# Refining a nanobody against a nuclear transport factor 2 family protein

The target was a nuclear transport factor 2 family protein from Rothia, or possibly one domain of it.

Target sequence: MTPDQKLATRFEELIGYIGENNQHLIIEFLTGDFQLTLPNGAVKTAQEWIDDLDEDLFDLDEATLEDIATTAAEETGSATAQVQLVGTAYEQDVTGPHRFEATFTWTFSDWFIKSLKIIRV

The site comprised helical residues Arg10, Ile27, Glu28, Ala46 and Gln47, strand residues Thr107, Asp110 and Phe112, and loop residues Leu30, Thr31, Gly32, Phe108 and Ser109.

Starting nanobody: QVQLQESGGGLVQAGGSLRLSCTTSGRTDRIRVYSWFRQAPGEEREFVGAILRRNDNPDYADSVKGRFTISRDNAKNTFYLQMNSLKTEDTAVYYCAAERMYSGYGPEDFDYWGQGTQVTVSS

This is the structural model for those sequences.
């Protein structure tokens, strides 16, 4: 699998784990400087997001991937996806269509996510 | 809290081999990266290599590629540095280190450190 093909696969896998609130698998994707930007504009560090998942503050029932686009360079990548969410995040109902925007870095012969922005459409 | 303890250091002749061990204990469930560093007298700590919890694709400093191998034994909570074809310039104190999430190869990027074990390579 080429780095280009692997980027799409890794993003699809991450979106699936997010829809399952699987912090144990989500953490495997994160860099130490990772930032999550929520639909309301709030920003979470990797540690804050993982702790929030442990406390059910970010609590999705489902994330369904409908479209994905990736661009991979030698050491960096970017991705966007259209994702249908079902659930609650930080006491808000986030059910409905969203756009995920992500950046990645290539190291250890794999992709790790540096940023994820979740945008309500 | 995570504790790291190195073992296996010692004196070895150039061209020889040595295997270092790092035993981990405590709250290791959030550790993502296990690494080896070394420090020769009068020098900065130098990255040697690292292995991820997620995959078995270690990364190495150019100076040790092909000679050193990092591996893990998850059942023993231990990771290793196999050092082959040793040179006198490999003489250093070797440290194991761990971090919760990958953020780089600098010493400042690692959360937890062992106390070090001396490796001396004689000519």
């Amino acid at each position: 699998m080429t780095p280009d093909q692997k980027l799409a696969t890794r993003f699809e896998e991450l979106i699936g784990y997010i829809g399952e609130n699987n912090q144990h698998l989500i953490i495997e994707f994160l860099t130490g400087d990772f930032q999550l930007t929520l639909p309301n504009g709030a920003v979470k560090t990797a540690q804050e997001w993982i702790d929030d998942l442990d406390e059910d503050l970010f609590d999705l029932d489902e994330a369904t991937l409908e479209d994905i686009a990736t661009t991979a360079a030698e050491e960096t990548g970017s991705a966007t996806a259209q994702v249908q969410l079902v659930g609650t995040a930080y006491e808000q109902d986030v059910t409905g269509p969203h756009r995920f925007e992500a950046t990645f870095t290539w190291t250890f012969s794999d992709w790790f996510i540096k940023s994820l922005k979740i945008i309500r459409v | 809290q995570v504790q790291l303890q190195e073992s296996g250091g010692g004196l070895v002749q150039a061209g020889g081999s040595l295997r270092l061990s790092c035993t981990t204990s405590g709250r290791t469930d959030r550790i993502r990266v296990y690494s080896w560093f070394r420090q020769a007298p009068g020098e900065e700590r130098e990255f040697v290599g690292a292995i991820l919890r997620r995959n078995d694709n270690p990364d190495y400093a150019d100076s040790v590629k092909g000679r050193f191998t990092i591996s893990r034994d998850n059942a023993k909570n231990t990771f290793y540095l196999q050092m082959n074809s040793l040179k006198t310039e490999d003489t250093a104190v070797y440290y194991c280190a761990a971090e919760r999430m990958y953020s780089g190869y600098g010493p400042e990027d690692f959360d937890y450190w062992g106390q070090g074990t001396q490796v001396t390579v004689s000519s």

Residues are numbered sequentially along each chain, not by an antibody scheme. Every structure and every effect on binding described here came from computation, not experiment.

## R30K and R53F

Replacing Arg30 in the binder's CDR1 loop with lysine, and Arg53 in CDR2 with phenylalanine, was predicted to be harmful. Arg30 had formed a salt bridge with target Asp51, while Arg53 only grazed target Glu28. The mutant could not be placed reliably on the target, and neither replacement could be blamed alone. The starting design remained the current lead.

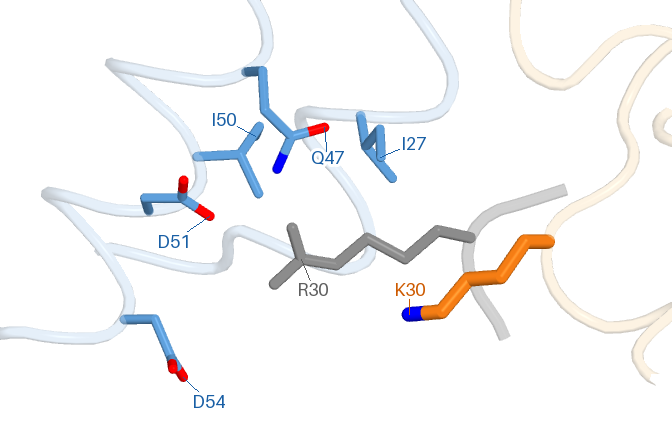
R30K, with the old side chain in gray, the new in orange, and target residues including Gln47, Asp51 and Asp54 in blue. These views use one predicted model apiece and draw its polar contacts as dashes; the text follows the consensus of the predictions, so the two can differ.

## L52F

Predicted affinity decreased with L52F in CDR2. Leucine had rested against target Phe108 and Phe112. Phenylalanine is also hydrophobic, so its larger, rigid ring may have been the difficulty, although there was no dependable model of the complex to confirm this.

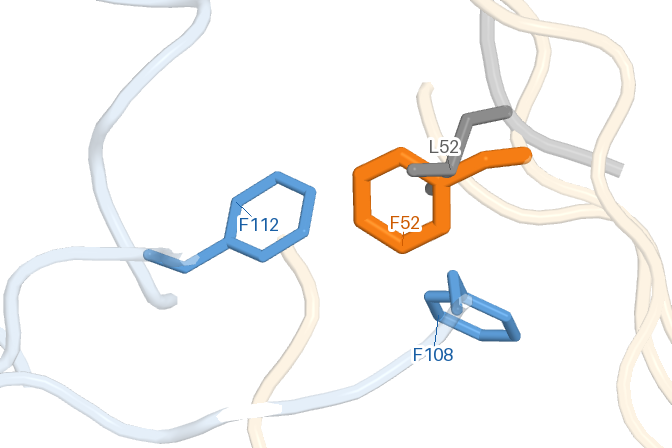
L52F beside target Phe108 and Phe112.

## A50Y and Y102T

Combining A50Y in CDR2 with Y102T in CDR3 was expected to hurt. Both original residues had touched target Phe108, and Tyr102 also met target Thr107 and shared a backbone hydrogen bond with target Gly32. A tyrosine might not fit where alanine had sat, but the mutant's position on the target was uncertain.

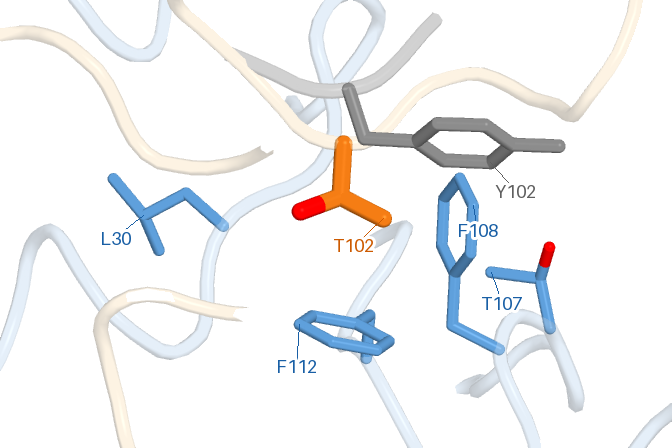
Y102T near target Leu30, Thr107, Phe108 and Phe112.

## Y102T

On its own, Y102T was predicted to be advantageous, and this mutant became the current lead. Threonine kept the backbone bond to target Gly32 and the contacts with Thr107 and Phe108, and added Phe112. Elsewhere, binder Phe47 reached target Phe108, binder Tyr105 settled against target Thr107, and binder Arg53 formed a salt bridge with target Glu28. The smaller residue may have let the binder seat itself differently. The result also implicated A50Y in the preceding loss.

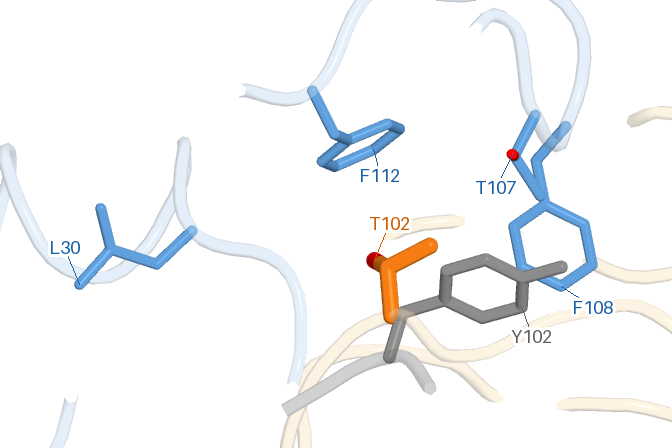
Y102T alone, with target Leu30, Thr107, Phe108 and Phe112.

## M101Y

With M101Y in CDR3, predicted affinity increased, and the replacement was carried forward. Methionine had lain against target Ile27, Gly32 and Ala46. Tyrosine covered these as well as Leu30 and Thr31, and hydrogen-bonded to the side chain and backbone of target Gln47. A broad ring with a polar tip appeared to suit this patch.

Next to it, binder Thr102 now made its backbone bond with target Leu30, and binder Ser103 bonded to the backbone of target Gly32. These gains apparently outweighed the hydrogen bonds lost by binder Arg54 and Asp59.

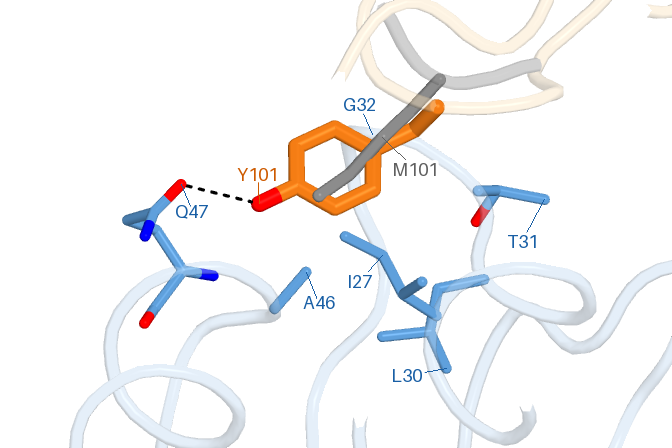
M101Y among target Ile27, Leu30, Thr31, Gly32, Ala46 and Gln47.

## E99Y and T102I

The CDR3 pair E99Y and T102I was predicted to be severely damaging. Glu99 had only brushed target Phe108, whereas Thr102 contacted target Phe108 and Phe112 and bonded to Leu30. Both replacements added nonpolar bulk, but with no trustworthy structure for the mutant, the cause remained open.

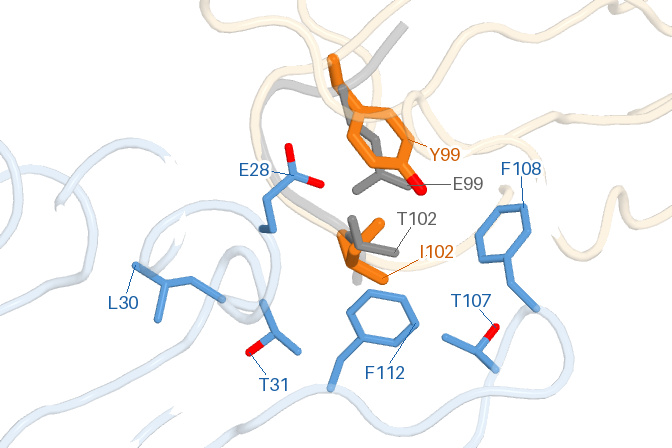
T102I and E99Y, with target residues including Leu30, Phe108 and Phe112.

## T102N

T102N was predicted to be tolerated, with no clear gain, so the current lead kept threonine. Asparagine preserved the backbone bond to target Leu30 and the contact with Phe112. It lost target Phe108 but added side-chain hydrogen bonds to the backbone of target Glu28 and Leu30. Polar bonding seemed to compensate for the lost nonpolar contact.

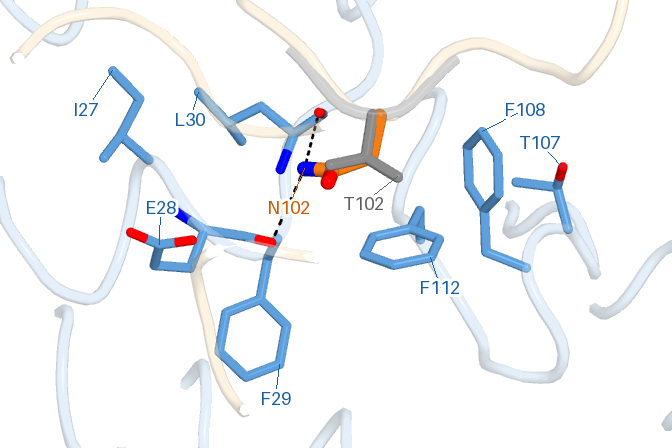
T102N, with target residues including Glu28, Leu30, Phe108 and Phe112.

## R32H

The CDR1 mutant R32H was less likely to bind, by the model. Histidine still lay against target Ile27 and Glu28, but lacked arginine's salt bridge to Glu28. Binder Tyr101 also lost its bond to the backbone of target Gln47, and new contacts from binder Arg30 and Arg54 did not make up the difference. Histidine, shorter and mostly uncharged, was probably a poorer partner for the glutamate.

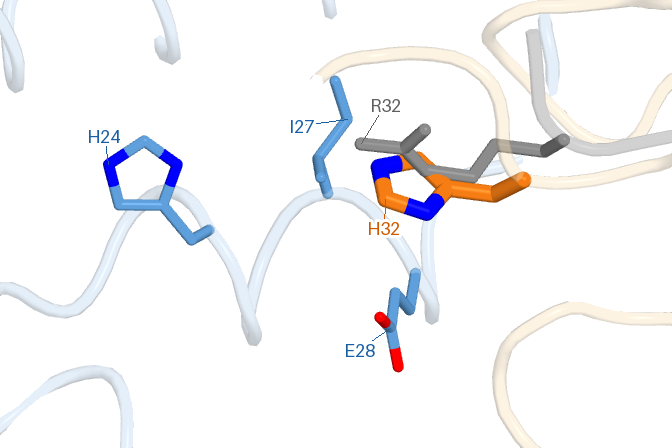
R32H beside target His24, Ile27 and Glu28.

## Y101N and G104T

Predicted affinity decreased sharply with Y101N and G104T in CDR3. Tyr101 had spanned the target patch between Ile27 and Gln47, while Gly104 made only marginal contact with target Thr107 and Phe108. Losing the ring could have uncovered that patch, and losing glycine could have strained the loop. No reliable complex emerged to distinguish these possibilities.

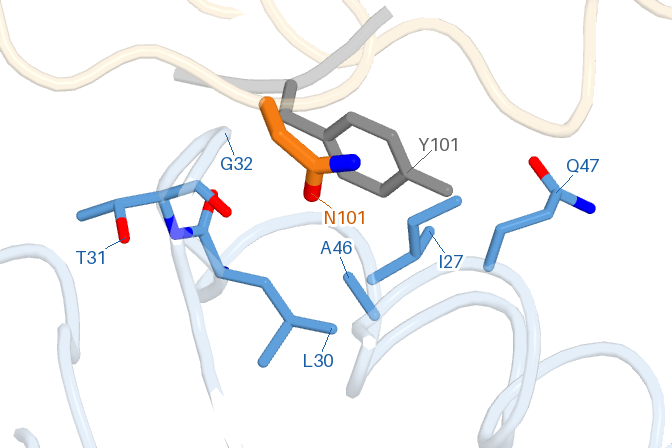
Y101N, with target Ile27, Leu30, Thr31, Gly32, Ala46 and Gln47.

## S103G and Y105F

Together, S103G and Y105F in CDR3 were expected to hurt greatly. Ser103 had hydrogen-bonded to the backbone of target Gly32, and Tyr105 to that of target Phe108, against which it also rested. Each replacement removed a hydroxyl group, suggesting that one or both bonds mattered, although the mutant's binding geometry was unresolved.

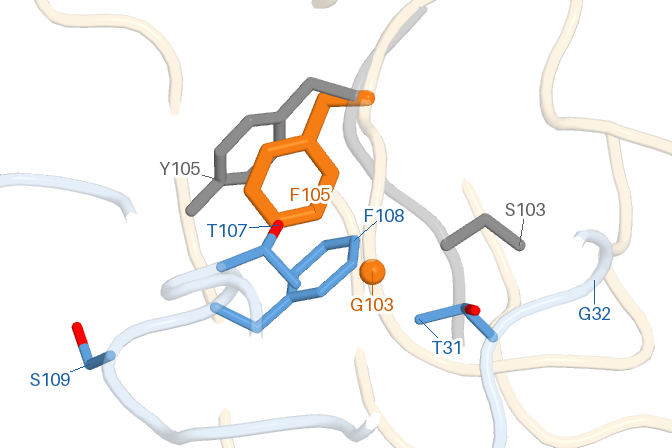
Y105F and S103G overlaid on the earlier design's pose, near target Gly32, Thr107 and Phe108.

## L52K

L52K in CDR2 was predicted to be very harmful. In the current lead, leucine touched target Phe108. The mutant gave no convincing bound arrangement, but burying a charge beside that ring would plausibly be costly. Taken with L52F, this suggested a preference for a nonpolar side chain of moderate size.

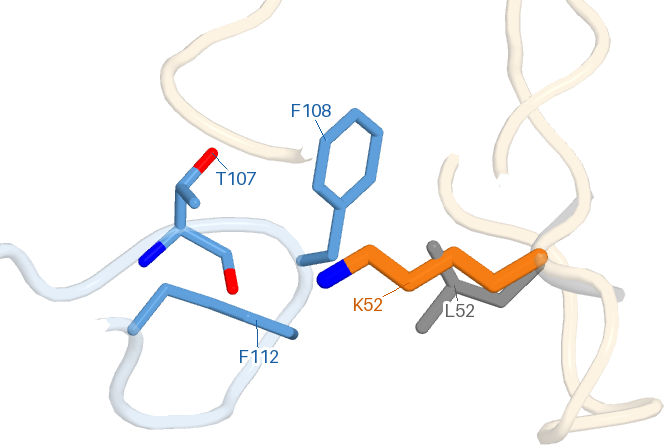
L52K superimposed on the earlier design's pose, with target Thr107, Phe108 and Phe112.

## T102L

The CDR3 replacement T102L decreased predicted affinity. Leucine retained target Phe108 and Phe112 and added Thr107, but its backbone bond moved from target Leu30 to Gly32. Binder Ser103 and Tyr101 lost their bonds to the target backbone, and binder Val33 left target Phe108. Accommodating leucine seemed to shift the loop at its neighbours' expense.

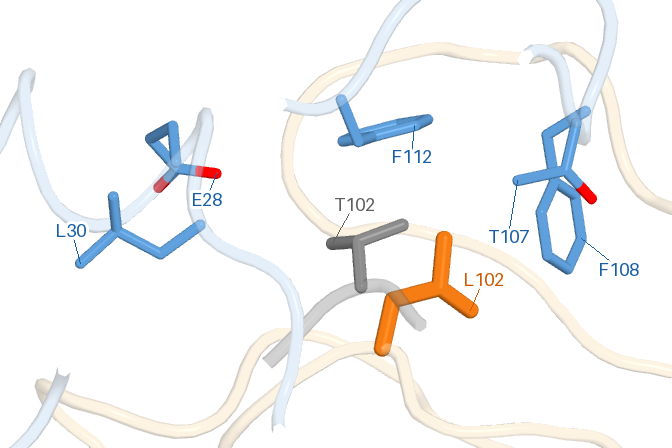
T102L among target Glu28, Leu30, Thr107, Phe108 and Phe112.

## R30E and R100G

A mutant carrying R30E in CDR1 and R100G in CDR3 was less likely to bind, by the model. Arg30 had hydrogen-bonded to target Gln47 and formed salt bridges with target Asp51 and Asp54, whereas Arg100 scarcely reached Gln47. Neither new residue held a consistent contact, and the salt bridge from binder Arg32 to target Glu28 also disappeared. Repulsion between glutamate and the aspartates was plausible, but could not be separated from the effect of R100G.

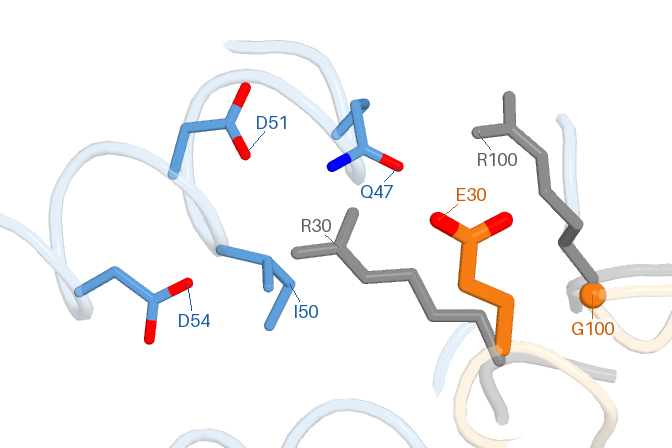
R30E and R100G, with target Gln47, Ile50, Asp51 and Asp54.

## N57D and T102Y

N57D in CDR2 together with T102Y in CDR3 was expected to help greatly, and both entered the current lead. Asn57 had just skimmed target Phe108, and aspartate made no lasting contact. The restored Tyr102 kept threonine's backbone bond to target Leu30 and its contacts with Phe108 and Phe112, while also lying against target Glu28 and hydrogen-bonding to it. Binder Arg32, Ala50 and Arg54 gave up some packing.

In the starting design, the same tyrosine had bonded to target Gly32 instead. Binder Tyr101 may have repositioned the loop so that a ring now fitted better at position 102. However, N57D was never tested alone, so the gain belonged to the pair.

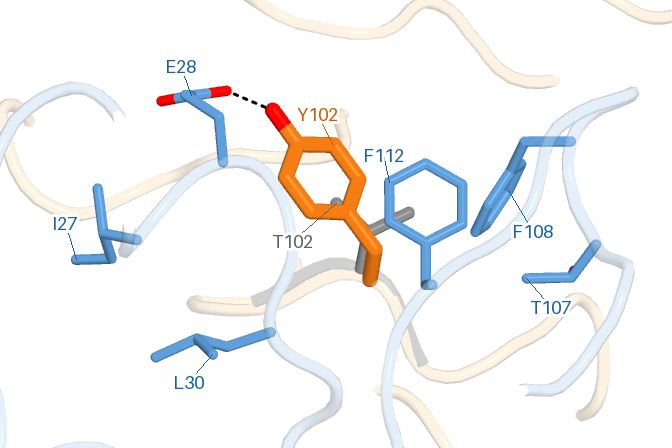
T102Y, with target residues including Glu28, Leu30, Phe108 and Phe112.

## R53N

R53N in CDR2 was predicted to be harmless but offered no clear advantage, and it was not retained. A hydrogen bond to target Glu28 took the place of the salt bridge, while binder Arg30 gained a salt bridge with target Asp51. A neutral polar residue appeared sufficient here.

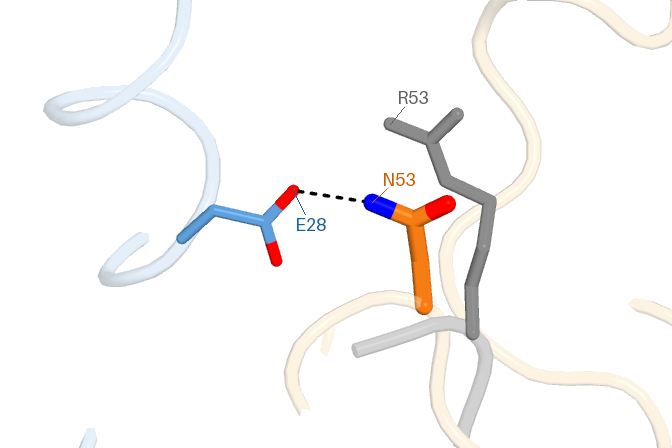
R53N beside target Glu28.

## R32N

Predicted affinity decreased steeply with R32N in CDR1. Asparagine still touched target Ile27 and bonded to its backbone, but the salt bridge to target Glu28 was gone. Binder Tyr102 also lost its hold on Glu28, and binder Ser103 its bond to target Gly32, despite new contacts from binder Arg27 and Arg30. As with R32H, the result suggested that arginine's reach and charge supported the surrounding interface.

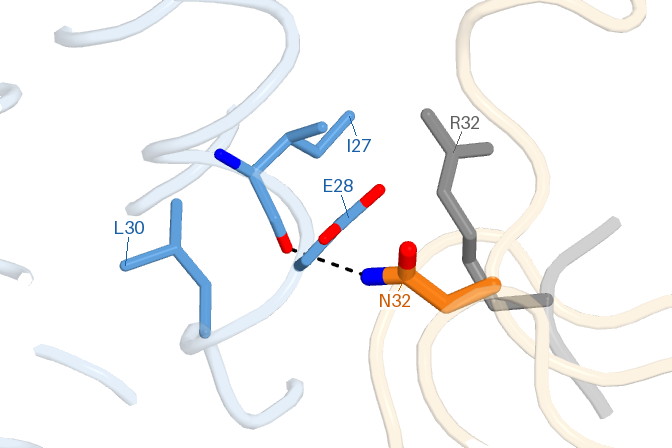
R32N near target Ile27, Glu28 and Leu30.

## The final design and what the target favored

The best design was the mutant produced by N57D and T102Y. With position 102 back to tyrosine, it differed from the start only by N57D and M101Y. Its interface was modelled with confidence, and its predicted affinity was far higher than the starting nanobody's.

Final sequence: QVQLQESGGGLVQAGGSLRLSCTTSGRTDRIRVYSWFRQAPGEEREFVGAILRRNDDPDYADSVKGRFTISRDNAKNTFYLQMNSLKTEDTAVYYCAAERYYSGYGPEDFDYWGQGTQVTVSS

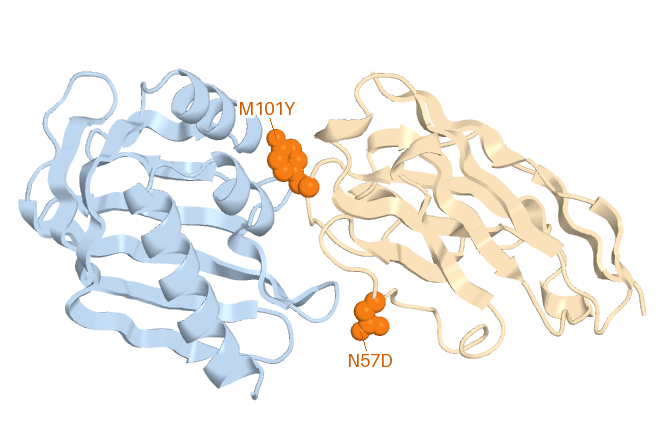
The final complex, with the target in pale blue, the binder in pale orange, and the N57D and M101Y side chains as orange spheres.

The predictions favored a CDR3 that combined aromatic surface with hydrogen bonding. Binder Tyr101 covered the patch around target Ile27, Leu30 and Ala46 and bonded to Gln47. Beside it, and in company with binder Asp57, Tyr102 linked target Glu28 with Phe108 and Phe112 while holding the backbone of Leu30. The hydroxyl-bearing binder residues Ser103 and Tyr105 were best kept as partners for the target backbone.

Outside CDR3, the predictions favored arginine at binder position 32 to pair with target Glu28, and leucine at 52 against target Phe108, while either arginine or asparagine served at 53. They disfavored shorter, neutral residues at 32, phenylalanine or lysine at 52, leucine at 102 and probably a large ring at 50. Less certainly, because the evidence came from paired replacements, they also argued against an acidic residue at 30 and against removing the ring at 101.